A binder for this YCII-related domain-containing protein faces a surface of mixed chemistry. A loop rich in proline and glycine adjoins a methionine-bearing helix, glycines leave a strand's backbone exposed, and lysines lie at the edge. The problem is to cover the nonpolar parts without stranding polar groups away from water. All structures and binding outcomes here are computed predictions, and none comes from an experiment.

Target sequence: MQFLALYTADSMGPPDAEHMKKMGALIDKQKKAGKLISTGGLKLRDKNGLRIRQKNGAATIENGGAAWAGATGWALLQAETREELVADVKEFLAVAGDGVSEVIEISDAPPEMKS

Starting minibinder: ESMRERAKRVAEEKSDEEFIRKFKKLFKKYGGVDATDEEVRELKEAFKAGYYYPSGPLDEIIEELQ

Here is the predicted structure of the unmutated complex.
């Protein structure tokens, strides 16, 4: 089973070099274990985001704004059970810090997409 | 150029004084707490060593520093 995880921190703590090292180590560990497929940052939506709406065959574009503030990190996760997924996300949050991970199962993934 | 590589390059190119001054201002702008010079200096050294965990606010700060 594959999942999209979106992380929003509750606050920006002080700059922390050890935190940076710990996050890197955790990412390497979870990738090696096959639990983390890929991850990255999300730029702030109020500056770099857009929403494109199609209605009645016509498309409109909405550029950024404060109402679009949200997750600042993303990950594609792989787990065989919900319990494994929850444990892996808890391990991430223990290092990342106080915040919210929104975790959404990706439906209809082919069995062969492992490679 | 990855954000890790960019952070490393920006940290290598700027003096400690310039990096610390600009980073502290930008960090506060993006909702961070007041940081000490030593905290920012240690982070600069981590970037030079190739350590970087991407996040939206930090990515923006690195781009504004370059």
């Amino acid at each position: 089973m594959q999942f999209l995880a979106l992380y929003t921190a509750d606050s920006m703590g002080p700059p922390d070099a050890e935190h940076m090292k710990k996050m890197g180590a955790l990412i390497d560990k979870q990738k090696k274990a096959g639990k983390l497929i890929s991850t990255g940052g999300l730029k702030l939506r109020d500056k770099n985001g857009l929403r494109i709406r199609q209605k009645n065959g016509a498309a409109t574009i909405e550029n950024g704004g404060a109402a679009w503030a949200g997750a600042t990190g993303w990950a594609l996760l792989q787990a065989e059970t919900r319990e494994e997924l929850v444990a892996d996300v808890k391990e991430f949050l223990a290092v990342a810090g106080d915040g919210v991970s929104e975790v959404i199962e990706i439906s209809d993934a082919p069995p062969e997409m492992k490679s | 150029e990855s954000m890790r590589e960019r952070a490393k390059r920006v940290a290598e190119e700027k003096s400690d004084e310039e990096f610390i001054r600009k980073f502290k201002k930008l960090f506060k702008k993006y909702g961070g707490v007041d940081a000490t010079d030593e905290e920012v200096r240690e982070l600069k050294e981590a970037f030079k060593a190739g350590y970087y965990y991407p996040s939206g606010p930090l990515d923006e700060i690195i781009e504004e520093l370059q």

Initially, binder F23 and F27 lie against the target's M12–P15 loop, binder Y51 and Y53 meet the target helix, and binder G56 forms backbone hydrogen bonds with target L42 and T72. Each mutant is built from, and compared with, the best design so far, called the incumbent. All substitutions are in the binder.

The mutant F27->W/E39->Q/E45->K is predicted to improve binding. On helix 2, W27 keeps phenylalanine's contacts with target M12, P14 and P15 and adds a hydrogen bond to the backbone of target G13. On helix 3, position 39 still only grazes that loop, and position 45 has no lasting contact. The indole NH, which phenylalanine lacks, offers a plausible but unisolated explanation. All three substitutions carry forward.

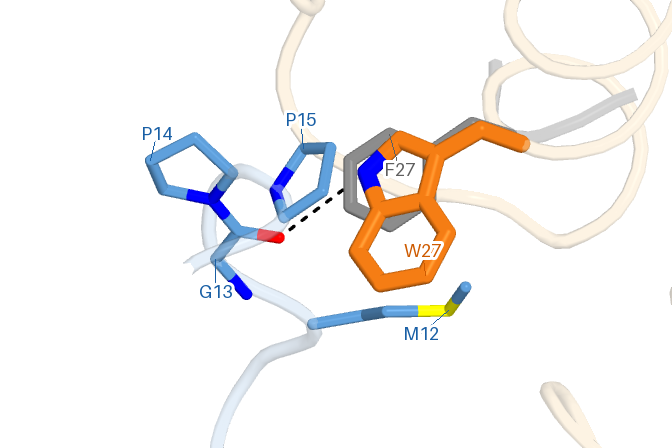
F27->W beside target M12, G13, P14 and P15, with the old side chain gray, the new one orange and target residues blue. In every panel, a dashed line is a polar contact in that particular model; a bond that most other predictions lack is treated as absent in the text.

W27->F/G31->L/K48->A is expected to be a weaker binder, and its placement on the target is uncertain. It removes the hydrogen bond donor to target G13 and adds bulk where glycine skimmed target M12, so either change could contribute. Binder K48 had no persistent partner.

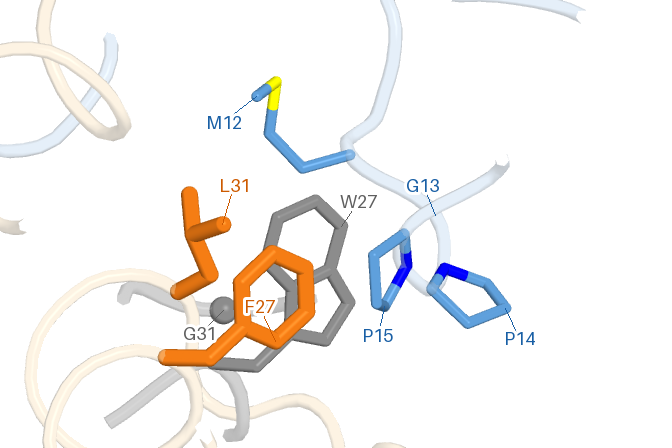
W27->F and G31->L with target M12 through P15.

G31->A alone is predicted to impair binding severely. The helix 2 glycine lay just within reach of target M12, and a methyl group may crowd this arrangement, but no reliable complex emerges to show it.

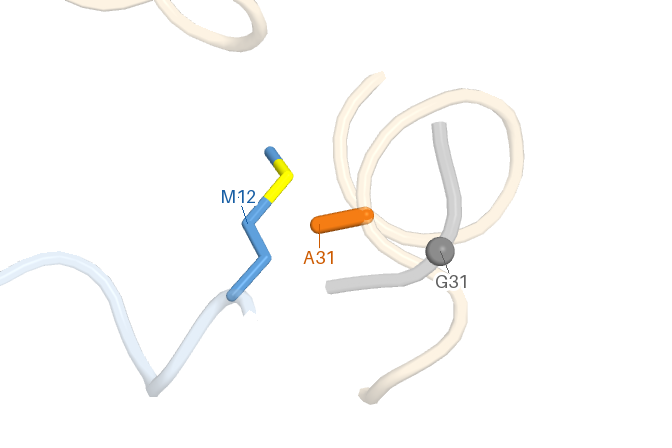
G31->A near target M12, with the mutant laid onto the earlier design's pose.

With F47->M/Y53->I/S55->F, the design is expected to be a much stronger binder. M47 retains helix 3's contact with target M20. In the following loop, I53 keeps target M20 and M23 while exchanging I27 for H19. Serine 55 only brushed target G41 and T72, whereas F55 rests against target M12 and T72. Binder L43 and P54 also gain contacts with target P15 and T39, respectively. Fuller burial of nonpolar surface probably helps, though the credit cannot be divided. This mutant becomes the incumbent.

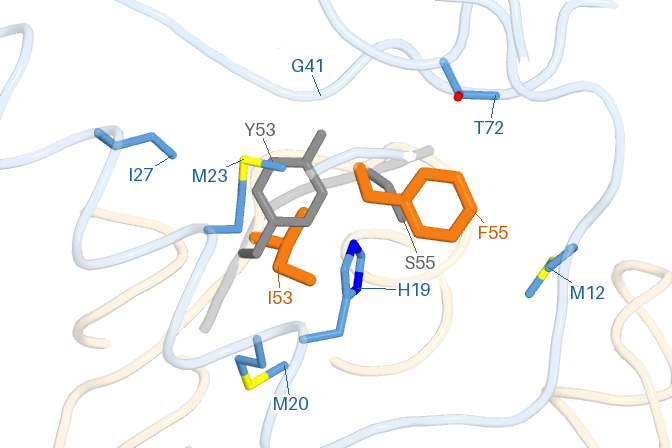
Y53->I and S55->F among target M12, H19, M20, M23, I27 and T72.

G31->M is expected to give a far weaker binder. In place of glycine's faint contact with target M12 comes a backbone hydrogen bond to target S11. Binder W27 shifts its hydrogen bond from target G13 to M12, and binder F23 slides from target P15 to P14. The long side chain seems to push the loop out of register.

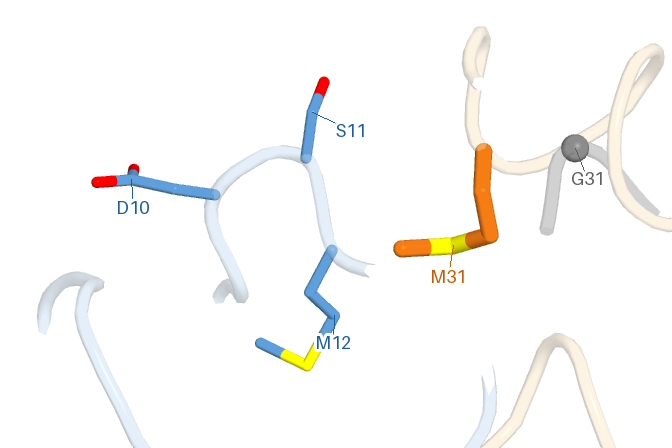
G31->M beside target D10, S11 and M12.

M47->F/G56->L/E63->D is predicted to impair binding greatly. Position 47 still meets target M20, and D63 preserves the salt bridge to target K43. At the start of helix 4, however, L56 gives up glycine's backbone hydrogen bond with target T72 and leans on target M12 and P15, while binder F55 moves from M12 toward target M23. Leucine may be displacing its neighbor from a better seat.

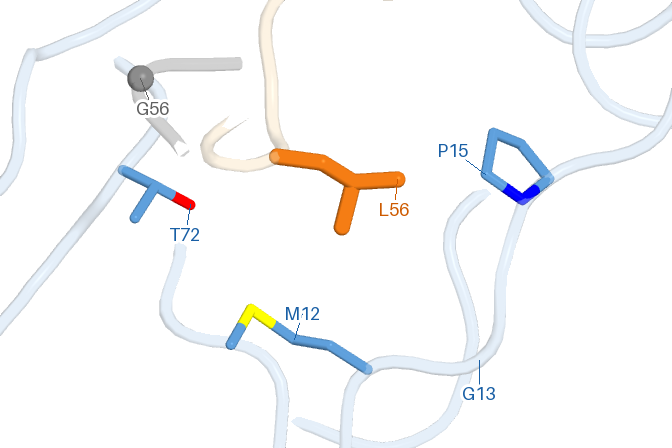
G56->L with target M12, G13, P15 and T72, the old binder laid onto the new pose.

For G56->I/P57->K/E63->R, the prediction is much weaker binding, with no dependable pose. Binder G56 had bonded to target T72, P57 had nestled against target M12, L44 and T72, and E63 had paired with target K43. Branching could obstruct the backbone's approach, and the new positive charges could repel the target's lysines.

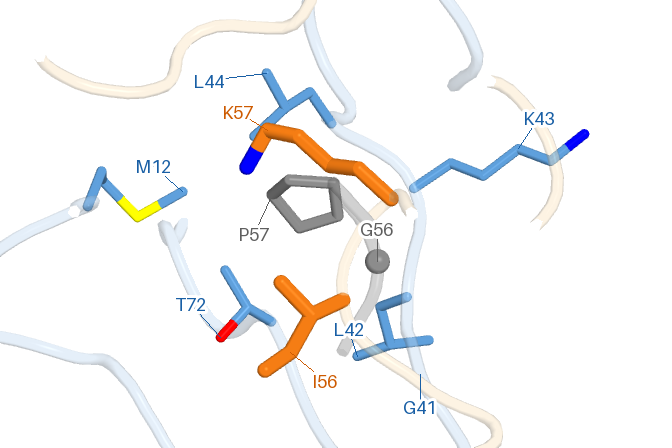
P57->K and G56->I near target M12, K43, L44 and T72.

G31->A, now made alongside M47, I53 and F55, is predicted to improve binding. Alanine turns a glancing touch into packing against target M12, although binder W27 loses that residue, and binder Y30 and V33 lose target L44 and P14, respectively. The same substitution was strongly disfavored earlier, so its value depends on its surroundings. Perhaps binder F55 now positions target M12 to receive the methyl group. A31 joins the incumbent.

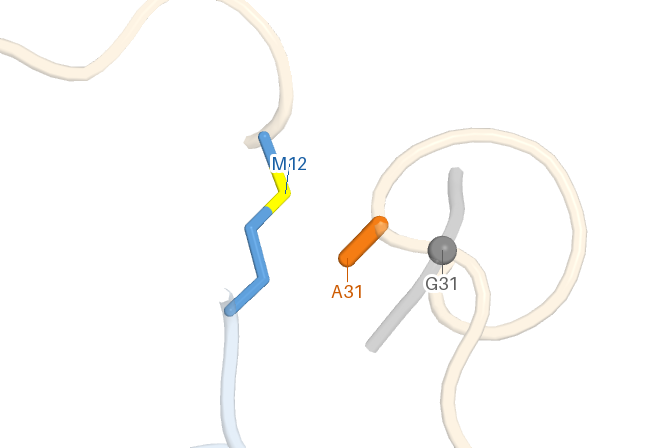
G31->A beside target M12.

Q39->Y/L43->R/G56->S is expected to be a much weaker binder and cannot be placed with confidence. In the incumbent, Q39 lies on target P14, L43 spans target P15 and M20, and G56 bonds to target T72. Arginine would bring charge into a nonpolar junction, while serine might hinder the backbone pairing.

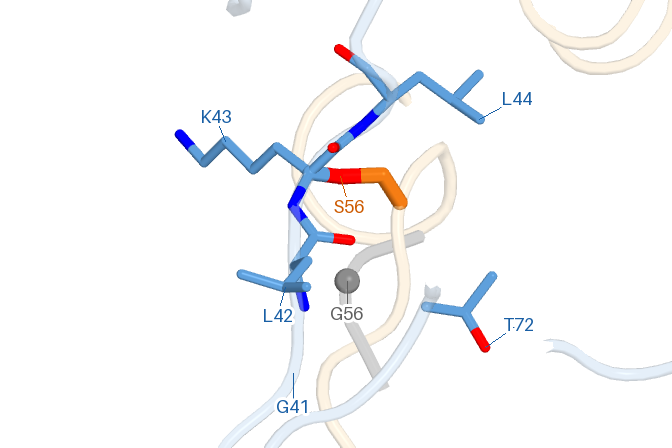
G56->S with target G41 through L44 and T72.

A31->S/P54->N/E63->D sharply impairs predicted binding. S31 scarcely reaches target M12. Proline 54 had covered target I27, T39 and G40, but asparagine only skims target G41 and L42. Binder W27 also loses its hydrogen bond, though D63 still pairs with target K43. The polar replacements at 31 and 54 appear to sacrifice useful packing.

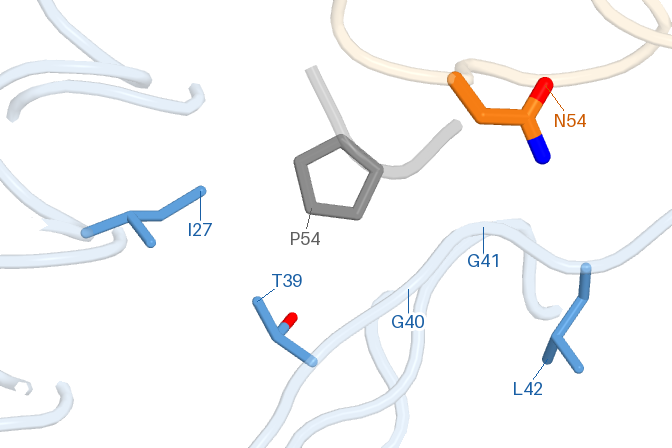
P54->N among target I27, T39, G40, G41 and L42.

From K25->E/L43->V/F55->N, a far weaker binder is expected. Position 25 stays clear of the target. The shorter V43 retains little of leucine's contact with target P15 and M20, and N55 surrenders the ring's packing on target M12 and T72. Binder F23 and W27 both leave target P15, suggesting that these nonpolar contacts support one another.

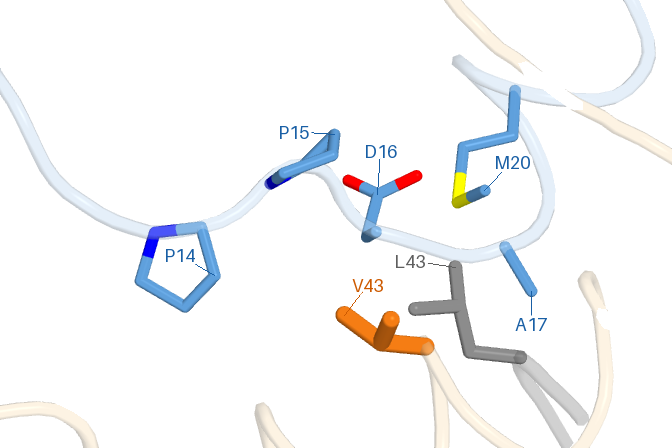
L43->V near target P14, P15, A17 and M20.

Y52->M/P54->K/E60->N is predicted to impair binding heavily, leaving the complex poorly defined. Binder Y52 had only marginal contact with target M20 and G24. Likelier costs are replacing the rigid proline by target I27 with a flexible cation, and removing E60, which lay along target K43 and hydrogen bonded to target N48.

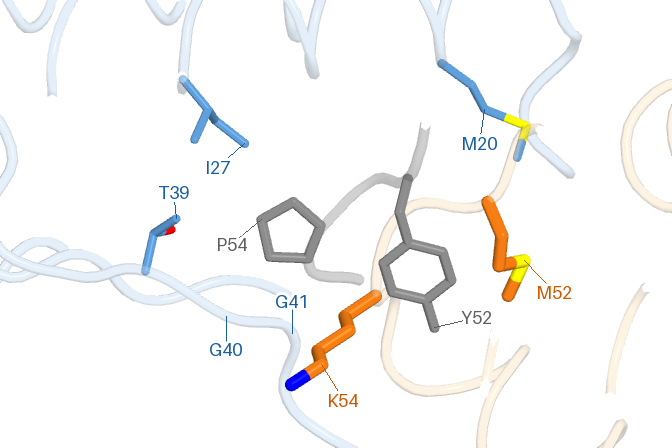
P54->K and Y52->M with target M20, I27, T39, G40 and G41.

The single reversion I53->Y is expected to be a much weaker binder. Tyrosine keeps target M20 and M23 but loses H19. Farther away, binder W27 loses its bond to target G13, and binder P57 exchanges target L44 for M12. This isolates a preference for isoleucine, perhaps because its compact shape fits the target helix without disturbing the rest of the interface.

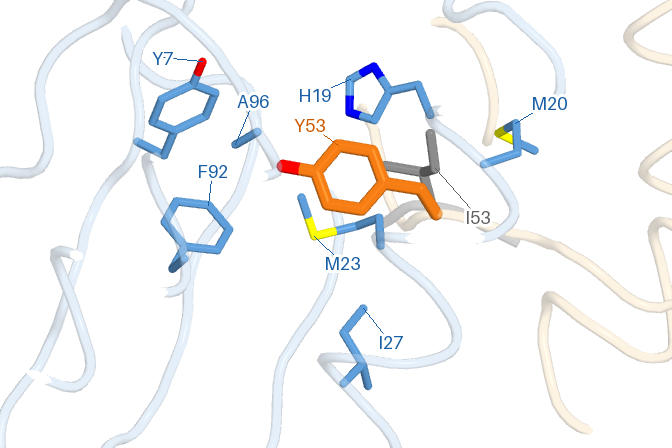
I53->Y among target Y7, H19, M20, M23, I27, F92 and A96.

K22->L/W27->F/F55->N is predicted to impair binding by a wide margin. Position 22 has no regular contact in either form. F27 still covers target P14 and P15 but cannot donate indole's hydrogen bond, and N55 merely grazes target M12 and T72. Binder M47 and I53 also lose target M20 and H19, respectively. Either aromatic replacement could be responsible.

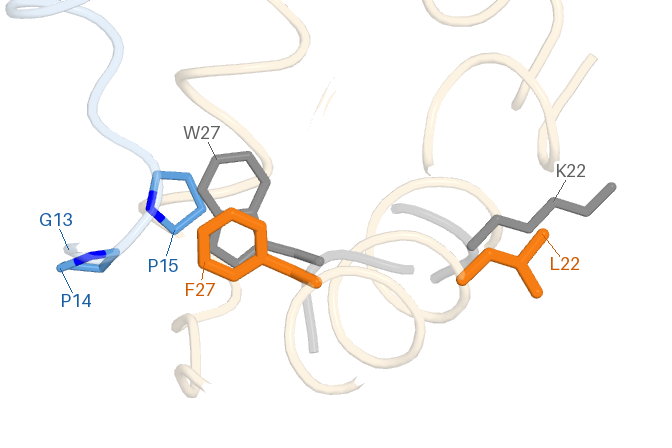
W27->F and K22->L with target G13, P14 and P15.

D59->S yields what is expected to be a far weaker binder, without a trustworthy pose. The aspartate hardly touched target G41, so the contacts do not explain the result. Aspartate often stabilizes a helix's first turn, and it may do so in binder helix 4.

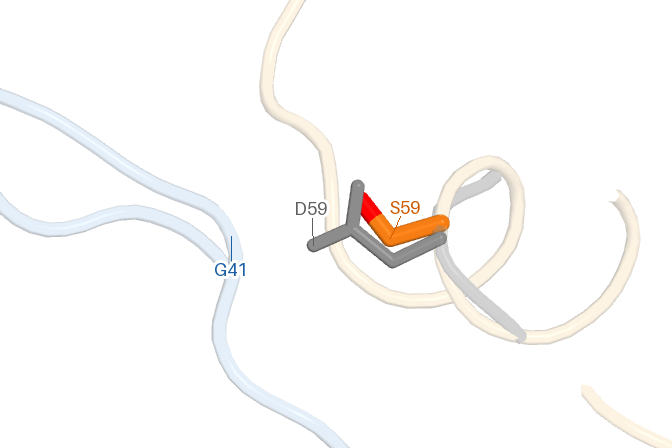
D59->S near target G41.

E42->Y/Y52->W/E60->Q is predicted to impair binding markedly, and no clear binding geometry remains. Binder E42 and Y52 were peripheral, the former near target A17 and the latter near target M20 and G24, and larger rings may not fit there. Glutamine could still hydrogen bond to target N48 but offers no charge to complement target K43.

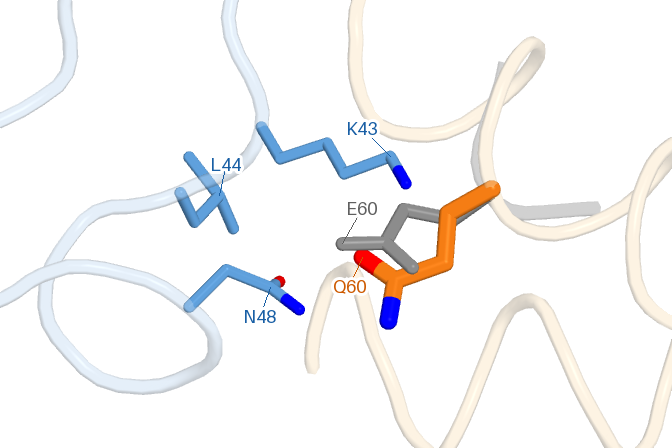
E60->Q beside target K43, L44 and N48.

E42->L/A46->Y/E60->R is expected to be a much weaker binder, again of uncertain placement. Binder E42 was barely within reach of target A17, but A46 sat against target K21, where tyrosine may be too large. Arginine reverses the charge beside target K43, making repulsion another possible cause.

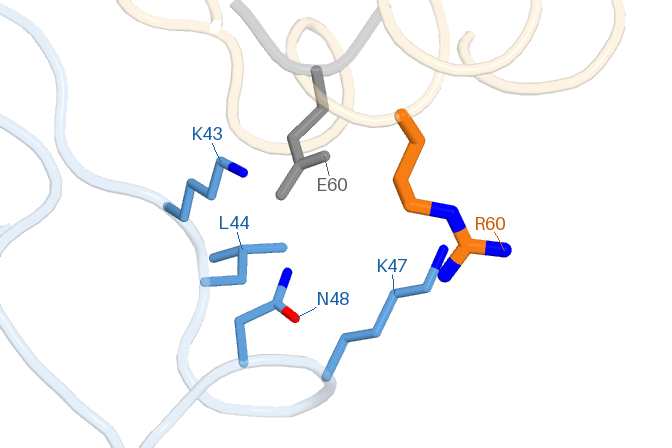
E60->R with target K43, L44, K47 and N48.

The best design overall carries F27->W/G31->A/E39->Q/E45->K/F47->M/Y53->I/S55->F. Its interface is modelled with confidence, and it is expected to be a much stronger binder than the starting design.

Final sequence: ESMRERAKRVAEEKSDEEFIRKFKKLWKKYAGVDATDEQVRELKKAMKAGYYIPFGPLDEIIEELQ

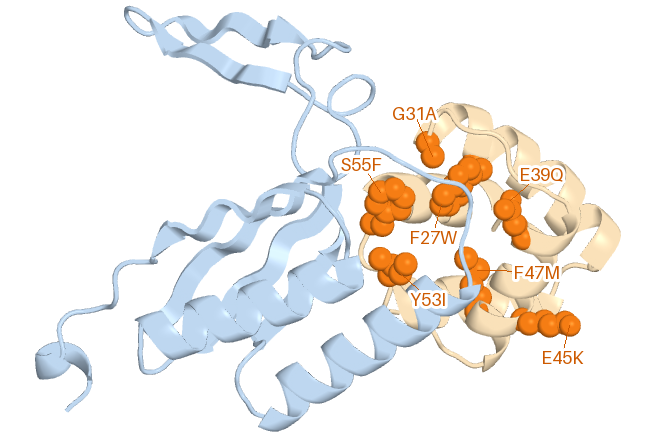
The final complex, with the target pale blue, the binder pale orange and side chains that differ from the start as orange spheres.

The predictions favor closely fitted nonpolar side chains combined with hydrogen bonds to the target's backbone. At the target's M12–P15 loop, this means tryptophan at binder position 27, leucine at 43 and phenylalanine at 55. Alanine is favored at 31, but only in the design that already has M47, I53 and F55. The target helix favors isoleucine over tyrosine at binder 53. Binder P54, G56 and P57 allow a close approach to the target strands, while acidic residues at 60 and 63 complement target K43, and binder D59 is preferred to serine despite its slight contact.

The predictions disfavor a long side chain at binder 31. They also argue against replacing G56, placing polar residues at 43, 54 or 55, and putting positive charge near target K43, although these cautions rest on mutants with several substitutions at once.